Target, a thioredoxin-like fold domain-containing protein from an Acidobacteriota bacterium: MDAEVYPQQYVANFISEHFVPVKIHIKERPQDFGRFKAEWTPTLILAEPDGTERHRLVGYLPAEDFLAQIELGLAKAAFGRLQFEQARAAFQAVADKYLQTDAAPEAVYWAAVSGYKATSNPEFLKKGGSLLRDKWPNGEWAKKSSVWVS

Starting nanobody: QVQLVETGGGLVQAGGSLRLSCAASGRTSSSYAMAWFRQAPGTEREFVALINLNGKTYYADSVKGRFVISRDNDKNMAYLQMNSLKSEDTAIYYCGAARTTIYVGGYLLLPVDYWGQGTQVTVSS

Modelled complex:
Amino acid sequence: MDAEVYPQQYVANFISEHFVPVKIHIKERPQDFGRFKAEWTPTLILAEPDGTERHRLVGYLPAEDFLAQIELGLAKAAFGRLQFEQARAAFQAVADKYLQTDAAPEAVYWAAVSGYKATSNPEFLKKGGSLLRDKWPNGEWAKKSSVWVS
Amino acid sequence: QVQLVETGGGLVQAGGSLRLSCAASGRTSSSYAMAWFRQAPGTEREFVALINLNGKTYYADSVKGRFVISRDNDKNMAYLQMNSLKSEDTAIYYCGAARTTIYVGGYLLLPVDYWGQGTQVTVSS
């Protein structure tokens, strides 16, 4: 697939495969789900059924980055529920699947934290910090994890 | 893990009413948004109604004004009151539970984590 061409069907397929879309009455929001792709300027809010917010995205992202943020948010929700092994696996999947997005280094960071919280094994932090230093050395997440590698 | 069991389906005359029940069991069943879906033969499963923990409800346009979703959190139950039934309401009705709701551009995306086995509703003319 040409990296500069990103088919709309890919986003629609992902959404329909993983979610059931429900039209809601928000007067300022578009009603056509199929038009939800990159030409929108979406606000994404991921929340628990009681209203607890777990992840938010404001503004436009290209389709791959947008999907990565959805999956990152789902992993953060599992983390917030203290489901640390589930969260670790979900963050790892984001990092693997969306390596070229800004979600990837953040997912590596939280996968490391999740693995540590699930097992009490500090090797998760050391491995995560080393990977962040090696692949994204100038990024925020490498800086935040720098104390894990020494 | 959550287990969902639907009851209350059956055969009913057009114009009649049925009440479906969904019993949820498991560790955190009261922490989920509860929804009803339906599927007729040869079609895709479609959304019917949703109720959040805060009491907010959403309905498909095709059932709005005729169906009422409700829940009893103390009993871990969700209900679907179906009134003024039509032949096109004939389907297998499924209860679903979702831990997460995502709001994007006038839509709510619902990752259904658990599905019930379904209950048949048949509306005769």

The site centres on target strands Val20–Lys23 and Thr43–Glu48, with neighbouring loops and helices. The nanobody's CDR3 forms backbone hydrogen bonds to both, while CDR1, CDR2 and the framework add peripheral contacts. Numbering is sequential along each chain, without an antibody scheme, and every substitution is in the nanobody. All structures and binding effects described here are computed rather than measured.

## Mutant 1

Gly105 to Ala accompanies Leu110 to Met. Gly105 grazes target Arg29 and Thr43, and Leu110 bonds through its backbone to target Val20. Predicted affinity falls. No reliable pose emerges, so the cause is unclear.

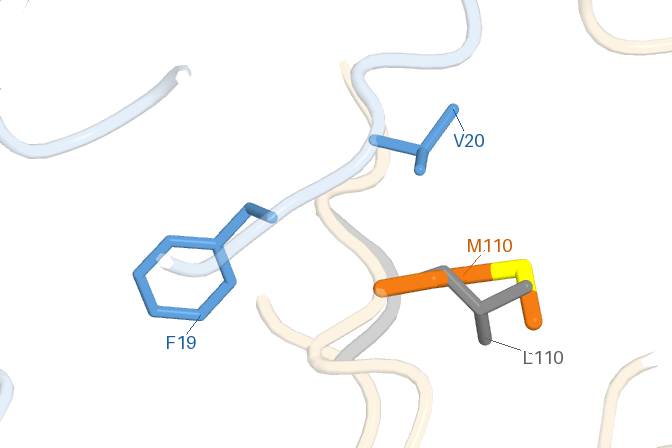
Leu110 to Met near target Phe19 and Val20, with the old side chain gray, the new one orange and target residues blue. Each close-up shows one of several predicted models, with close polar atoms joined by dashes; the text goes by what most predictions agree on, which may be fewer bonds.

## Mutant 2

Arg99 to Lys alters a residue lying against the like-charged target Arg81, and Leu108 to Phe alters one backbone-bonded to target Val22. The modelled interaction gets weaker, and the binder's placement is uncertain. Lysine retains the charge, and phenylalanine may be too bulky here.

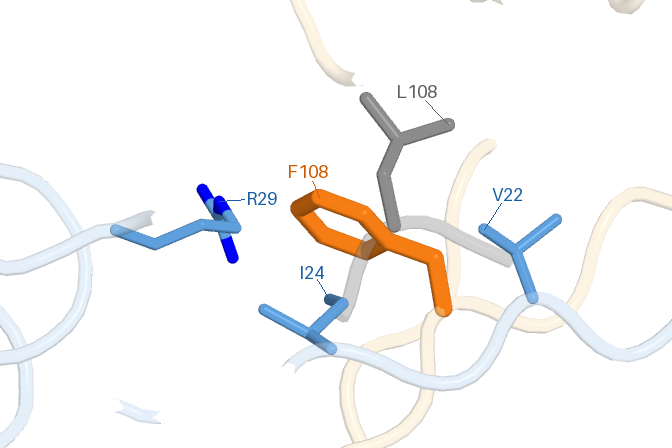
Leu108 to Phe near target Val22, Ile24 and Arg29.

## Mutant 3

This mutant combines Ala98 to Pro, Thr100 to Val and Leu108 to Pro. The original residues respectively brush target Pro49, contact target Leu46 and Leu74, and pair with target Val22. The set is predicted to be damaging and yields no dependable pose. Proline lacks an amide hydrogen, so it could disrupt strand pairing at 108.

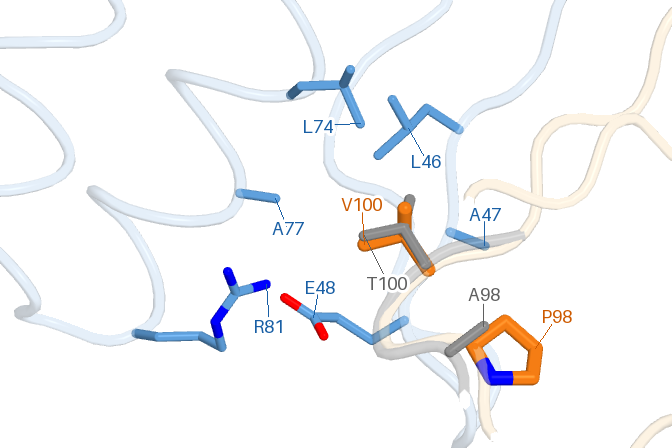
Thr100 to Val and Ala98 to Pro near target Leu46, Leu74 and Arg81.

## Mutant 4

Asn54 to Gln is paired with Leu109 to Pro. Asn54 only skims target Pro49, whereas Leu109 nestles against target Ile15, Phe19 and Pro21. Predicted affinity falls sharply. The pose is unresolved, but proline plausibly sacrifices hydrophobic contact and distorts the paired backbone on either side.

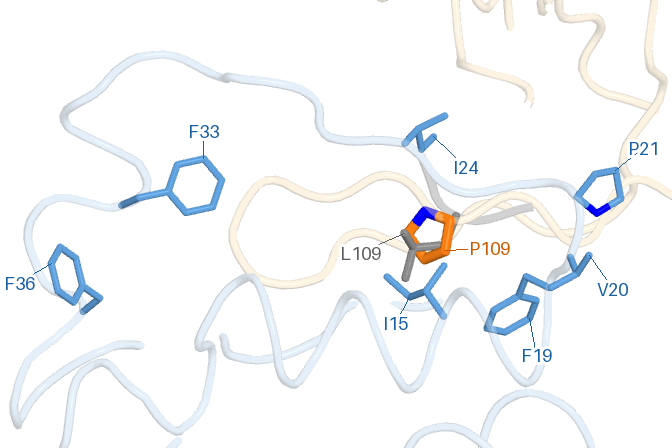
Leu109 to Pro near target Ile15, Phe19 and Pro21.

## Mutant 5

The substitutions are Ala33 to Val, Leu53 to Tyr and Gly105 to Asn. Ala33 and Leu53 touch target Pro49, Leu53 also reaches target Asp50, and Gly105 makes only glancing contact. They are predicted to be tolerated, with essentially no change, and are not kept. Val33 and Tyr53 still meet Pro49, Asn105 remains marginal, and binder Leu50 gains target Val22. These positions apparently have some room.

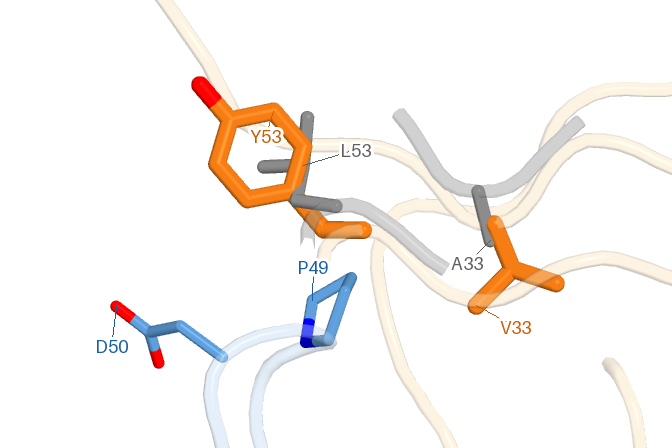
Leu53 to Tyr and Ala33 to Val near target Pro49 and Asp50.

## Mutant 6

Thr100 to Gly, Gly106 to Ala and Leu109 to Ser come together. Thr100 rests on target Leu46 and Leu74, Gly106 pairs with target Ile24, and Leu109 covers the patch around target Phe19. The modelled interaction gets much weaker. No pose is trustworthy, though stripping side-chain contact from two hydrophobic patches is a likely cause.

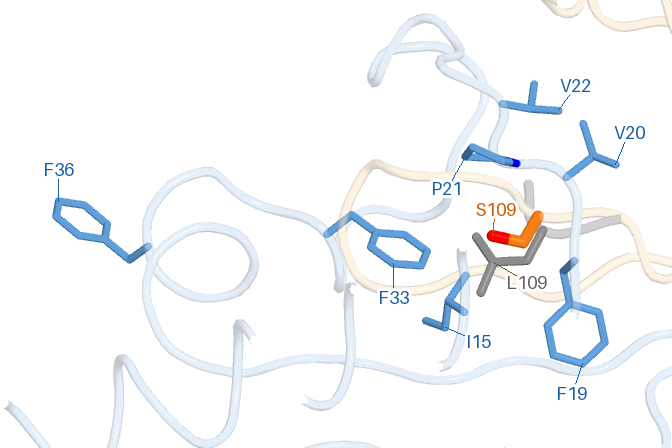
Leu109 to Ser near target Ile15, Phe19 and Pro21.

## Mutant 7

Gly106 to Leu and Leu108 to Met change residues backbone-bonded to target Ile24 and Val22, respectively. Predicted affinity rises, and this mutant becomes the current lead. Both bonds persist, while Leu106 reaches target Ile26, Met108 lies across Val22 and Ile24, and binder Tyr107 gains target Pro21. Added packing along an intact strand pairing probably explains the gain.

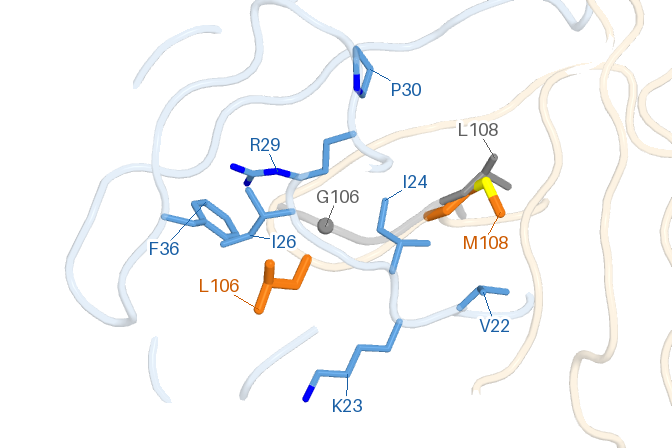
Gly106 to Leu and Leu108 to Met near target Val22, Ile24 and Ile26.

## Mutant 8

Ala33 to Asn alters a contact with target Pro49, and Leu106 to Arg replaces the side chain touching target Ile26. The pair is expected to enhance affinity and is carried forward. Asn33 keeps Pro49, and Arg106 retains its backbone bond while lying against target Lys23. Binder Asn54 gains a hydrogen bond to target Asp50's backbone, although binder Asn52 and Thr101 each lose a contact. The new contacts may outweigh the like charges, but neither substitution is isolated.

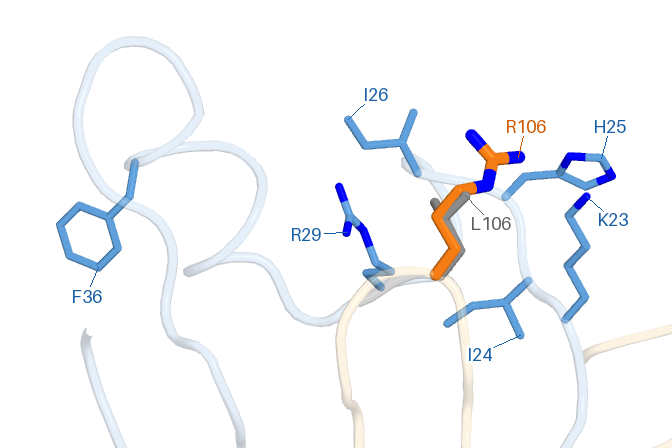
Leu106 to Arg near target Lys23, Ile24 and Ile26.

## Mutant 9

Leu53 to Arg, Thr101 to Val and Arg106 to Gly affect residues engaging target Pro49 and Asp50, Ala47, and Lys23 and Ile24, respectively. Predicted affinity drops far below the current lead's. All three backbone bonds survive, but the Lys23 contact disappears, as do those of binder Lys56 with target Glu28 and binder Gly105 with target Arg29. Glycine may leave this stretch too flexible.

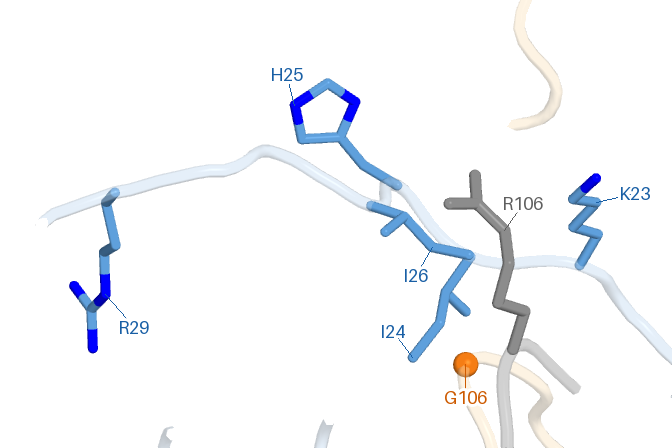
Arg106 to Gly near target Lys23, Ile24 and Arg29.

## Mutant 10

Asn33 to Gln joins Thr101 to Phe and Tyr103 to Phe. Asn33 touches target Pro49, Thr101 pairs with target Ala47, and Tyr103 pairs with target Ile45 while contacting Ile24 and Pro30. The combination is predicted to be severely damaging. Phe101 adds contacts from target Phe36 to Pro49, and Phe103 trades Pro30 for target Asp32 and Phe33. Binder Leu53 loses its bond to Pro49 and Lys56 leaves target Glu28, suggesting that the added bulk displaces CDR2.

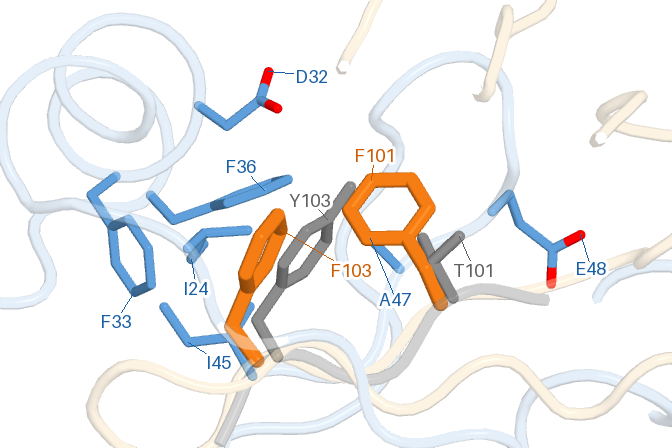
Tyr103 to Phe and Thr101 to Phe near target Phe33, Phe36 and Ala47.

## Mutant 11

Here the substitutions are Tyr58 to His, Thr101 to Phe and Ile102 to Ser. Tyr58 meets target Ile24 and Glu28, Thr101 pairs with target Ala47, and Ile102 sits among target Phe19, Leu44, Leu46 and Leu74. The modelled interaction gets far weaker, with no settled pose. Serine probably fills that hydrophobic pocket poorly, and Phe101 may contribute.

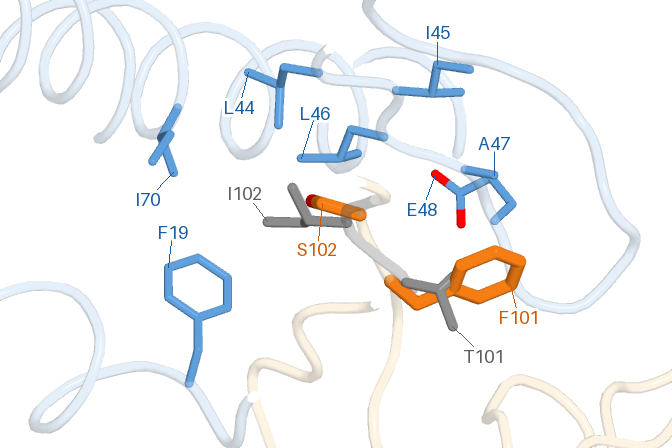
Ile102 to Ser and Thr101 to Phe near target Phe19, Leu44 and Leu46.

## Mutant 12

Ile102 to Pro, Tyr103 to Asp and Leu109 to Ala replace side chains contacting target Leu44 and Leu46, Ile24 and Pro30, and Ile15 and Phe19, respectively. They are expected to reduce affinity greatly. The complex cannot be placed reliably, consistent with losing much nonpolar surface at once.

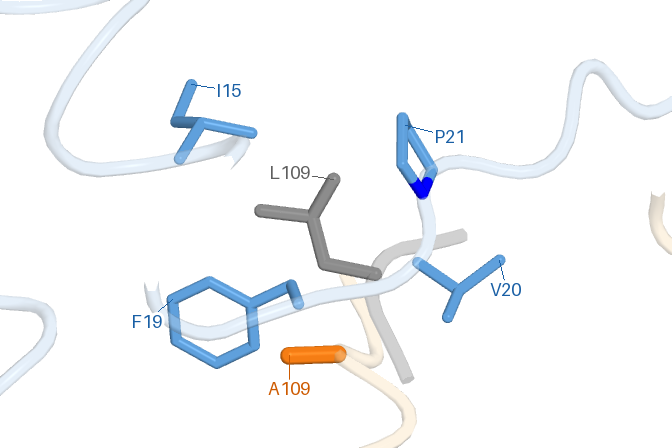
Leu109 to Ala, laid onto the earlier design's pose, near target Ile15, Phe19 and Pro21.

## Mutant 13

Asn33 to Met changes the neighbour of target Pro49, and Leu110 to Tyr changes a residue that pairs with target Val20 and touches Val22. A steep fall in predicted affinity follows. Tyr110 keeps the backbone bond but loses Val22. Met33 still touches Pro49, yet binder Leu53 and Asn54 lose their bonds to target Pro49 and Asp50. Either larger side chain could be responsible.

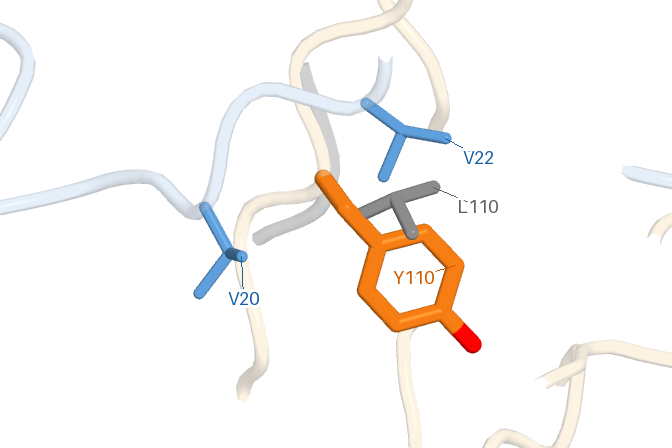
Leu110 to Tyr near target Val20 and Val22.

## Mutant 14

This mutant carries Met34 to Arg, Leu110 to Ile and Pro111 to Asn. Met34 has no stable target contact, Leu110 engages target Val20 and Val22, and Pro111 touches target Phe19. The changes are predicted to be advantageous, giving a new current lead. All three positions keep their contact pattern, and binder Val104 loses target Leu44, so contacts do not explain the gain. Isoleucine's preference for strands may help.

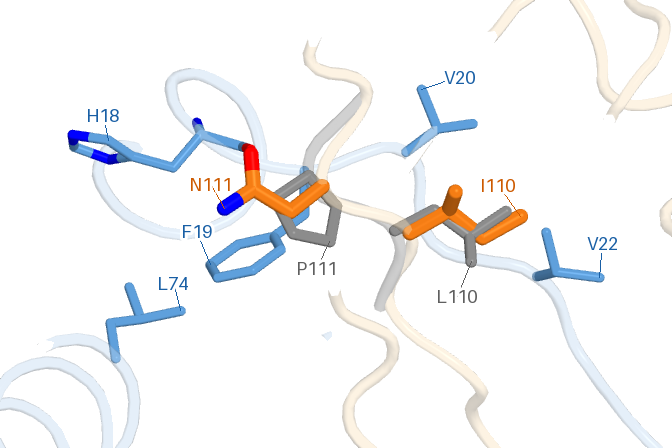
Leu110 to Ile and Pro111 to Asn near target Phe19, Val20 and Val22.

## Mutant 15

Arg99 to Leu is combined with Tyr103 to Glu. Arg99 lies against target Pro49 and Arg81, and Tyr103 against target Ile24, Pro30 and Phe33. The modelled interaction gets weaker. Leu99 keeps both contacts without the like charge, but Glu103 retains only the backbone bond to target Ile45. Binder Val104 regains target Leu44, while the salt bridge from binder Lys64 to target Glu28 and other nearby contacts vanish. Losing the ring is the likelier cause.

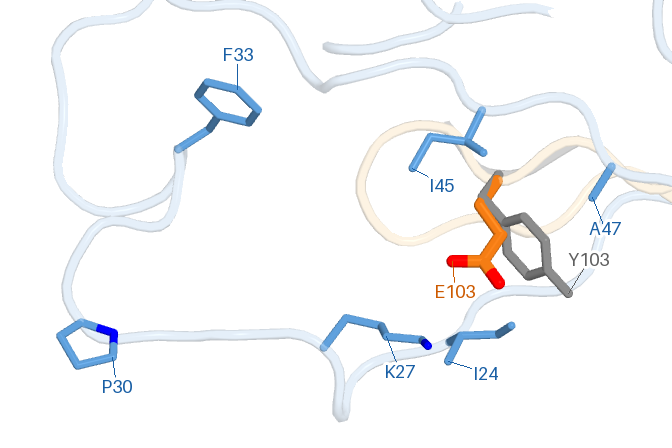
Tyr103 to Glu near target Ile24, Pro30 and Phe33.

## Mutant 16

Arg99 to Tyr, Ile102 to Leu and Tyr107 to Phe are made together. Arg99 touches target Pro49 and Arg81, Ile102 touches target Phe19, Leu44 and Leu46, and Tyr107 spans target Met1, Asp2, Val22 and Lys23. Predicted affinity falls. Tyr99 adds target Glu48 and Ala77, Leu102 adds target Ile70, and binder Asn111 bonds to target His18, but Phe107 keeps only Lys23. The missing hydroxyl may matter more than those gains.

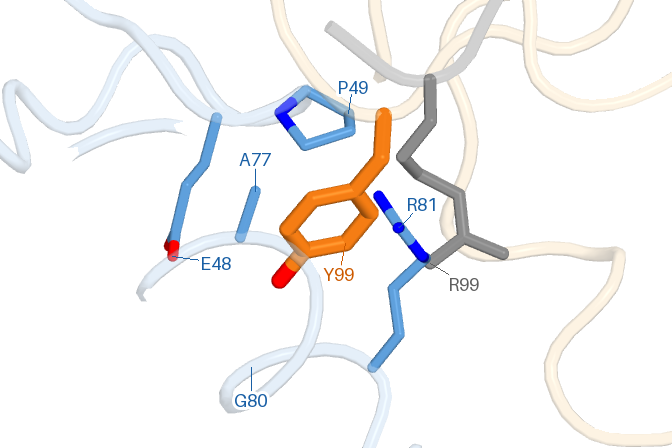
Arg99 to Tyr near target Glu48, Pro49, Ala77 and Arg81.

## What the predictions favor

Mutant 14 is the best design, with a confidently modelled interface and much higher predicted affinity than the start. It carries Asn33, Arg34, Arg106, Met108, Ile110 and Asn111.

Final nanobody: QVQLVETGGGLVQAGGSLRLSCAASGRTSSSYNRAWFRQAPGTEREFVALINLNGKTYYADSVKGRFVISRDNDKNMAYLQMNSLKSEDTAIYYCGAARTTIYVGRYMLINVDYWGQGTQVTVSS

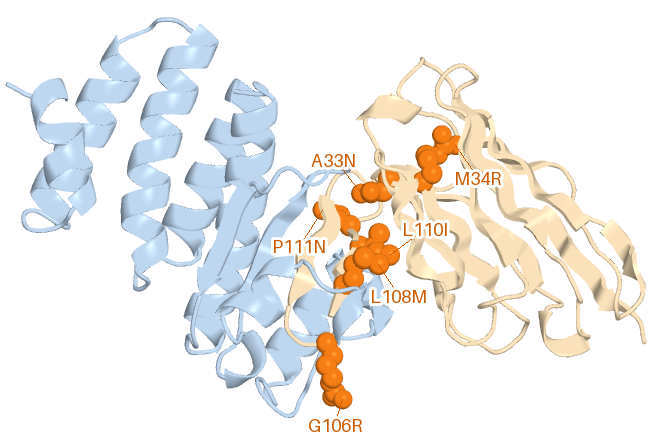
The final complex, with the target pale blue, the binder pale orange and side chains that differ from the start as orange spheres.

The predictions favor a CDR3 that pairs with both target strands: binder positions 101 and 103 with target Ala47 and Ile45, and 106, 108 and 110 with target Ile24, Val22 and Val20. Because substitutions always come in groups, individual preferences are inferences.

Aliphatic Ile102 and Leu109 suit the hydrophobic surface around target Phe19, with threonine at 100 and 101 and tyrosine at 103 and 107. A long side chain appears useful at 106, as do flexible methionine at 108 and branched isoleucine at 110. Compact Asn33 sits beside target Pro49, and no mutant replacing Arg99 improves, despite its like-charged neighbour.

The predictions disfavor proline within the paired segments, small or polar residues at 102 and 109, acidic residues at 103, and aromatic bulk at 101, 108 or 110. Extra local contacts appear worth little when they cost CDR2 its hold near target Glu28 and Pro49.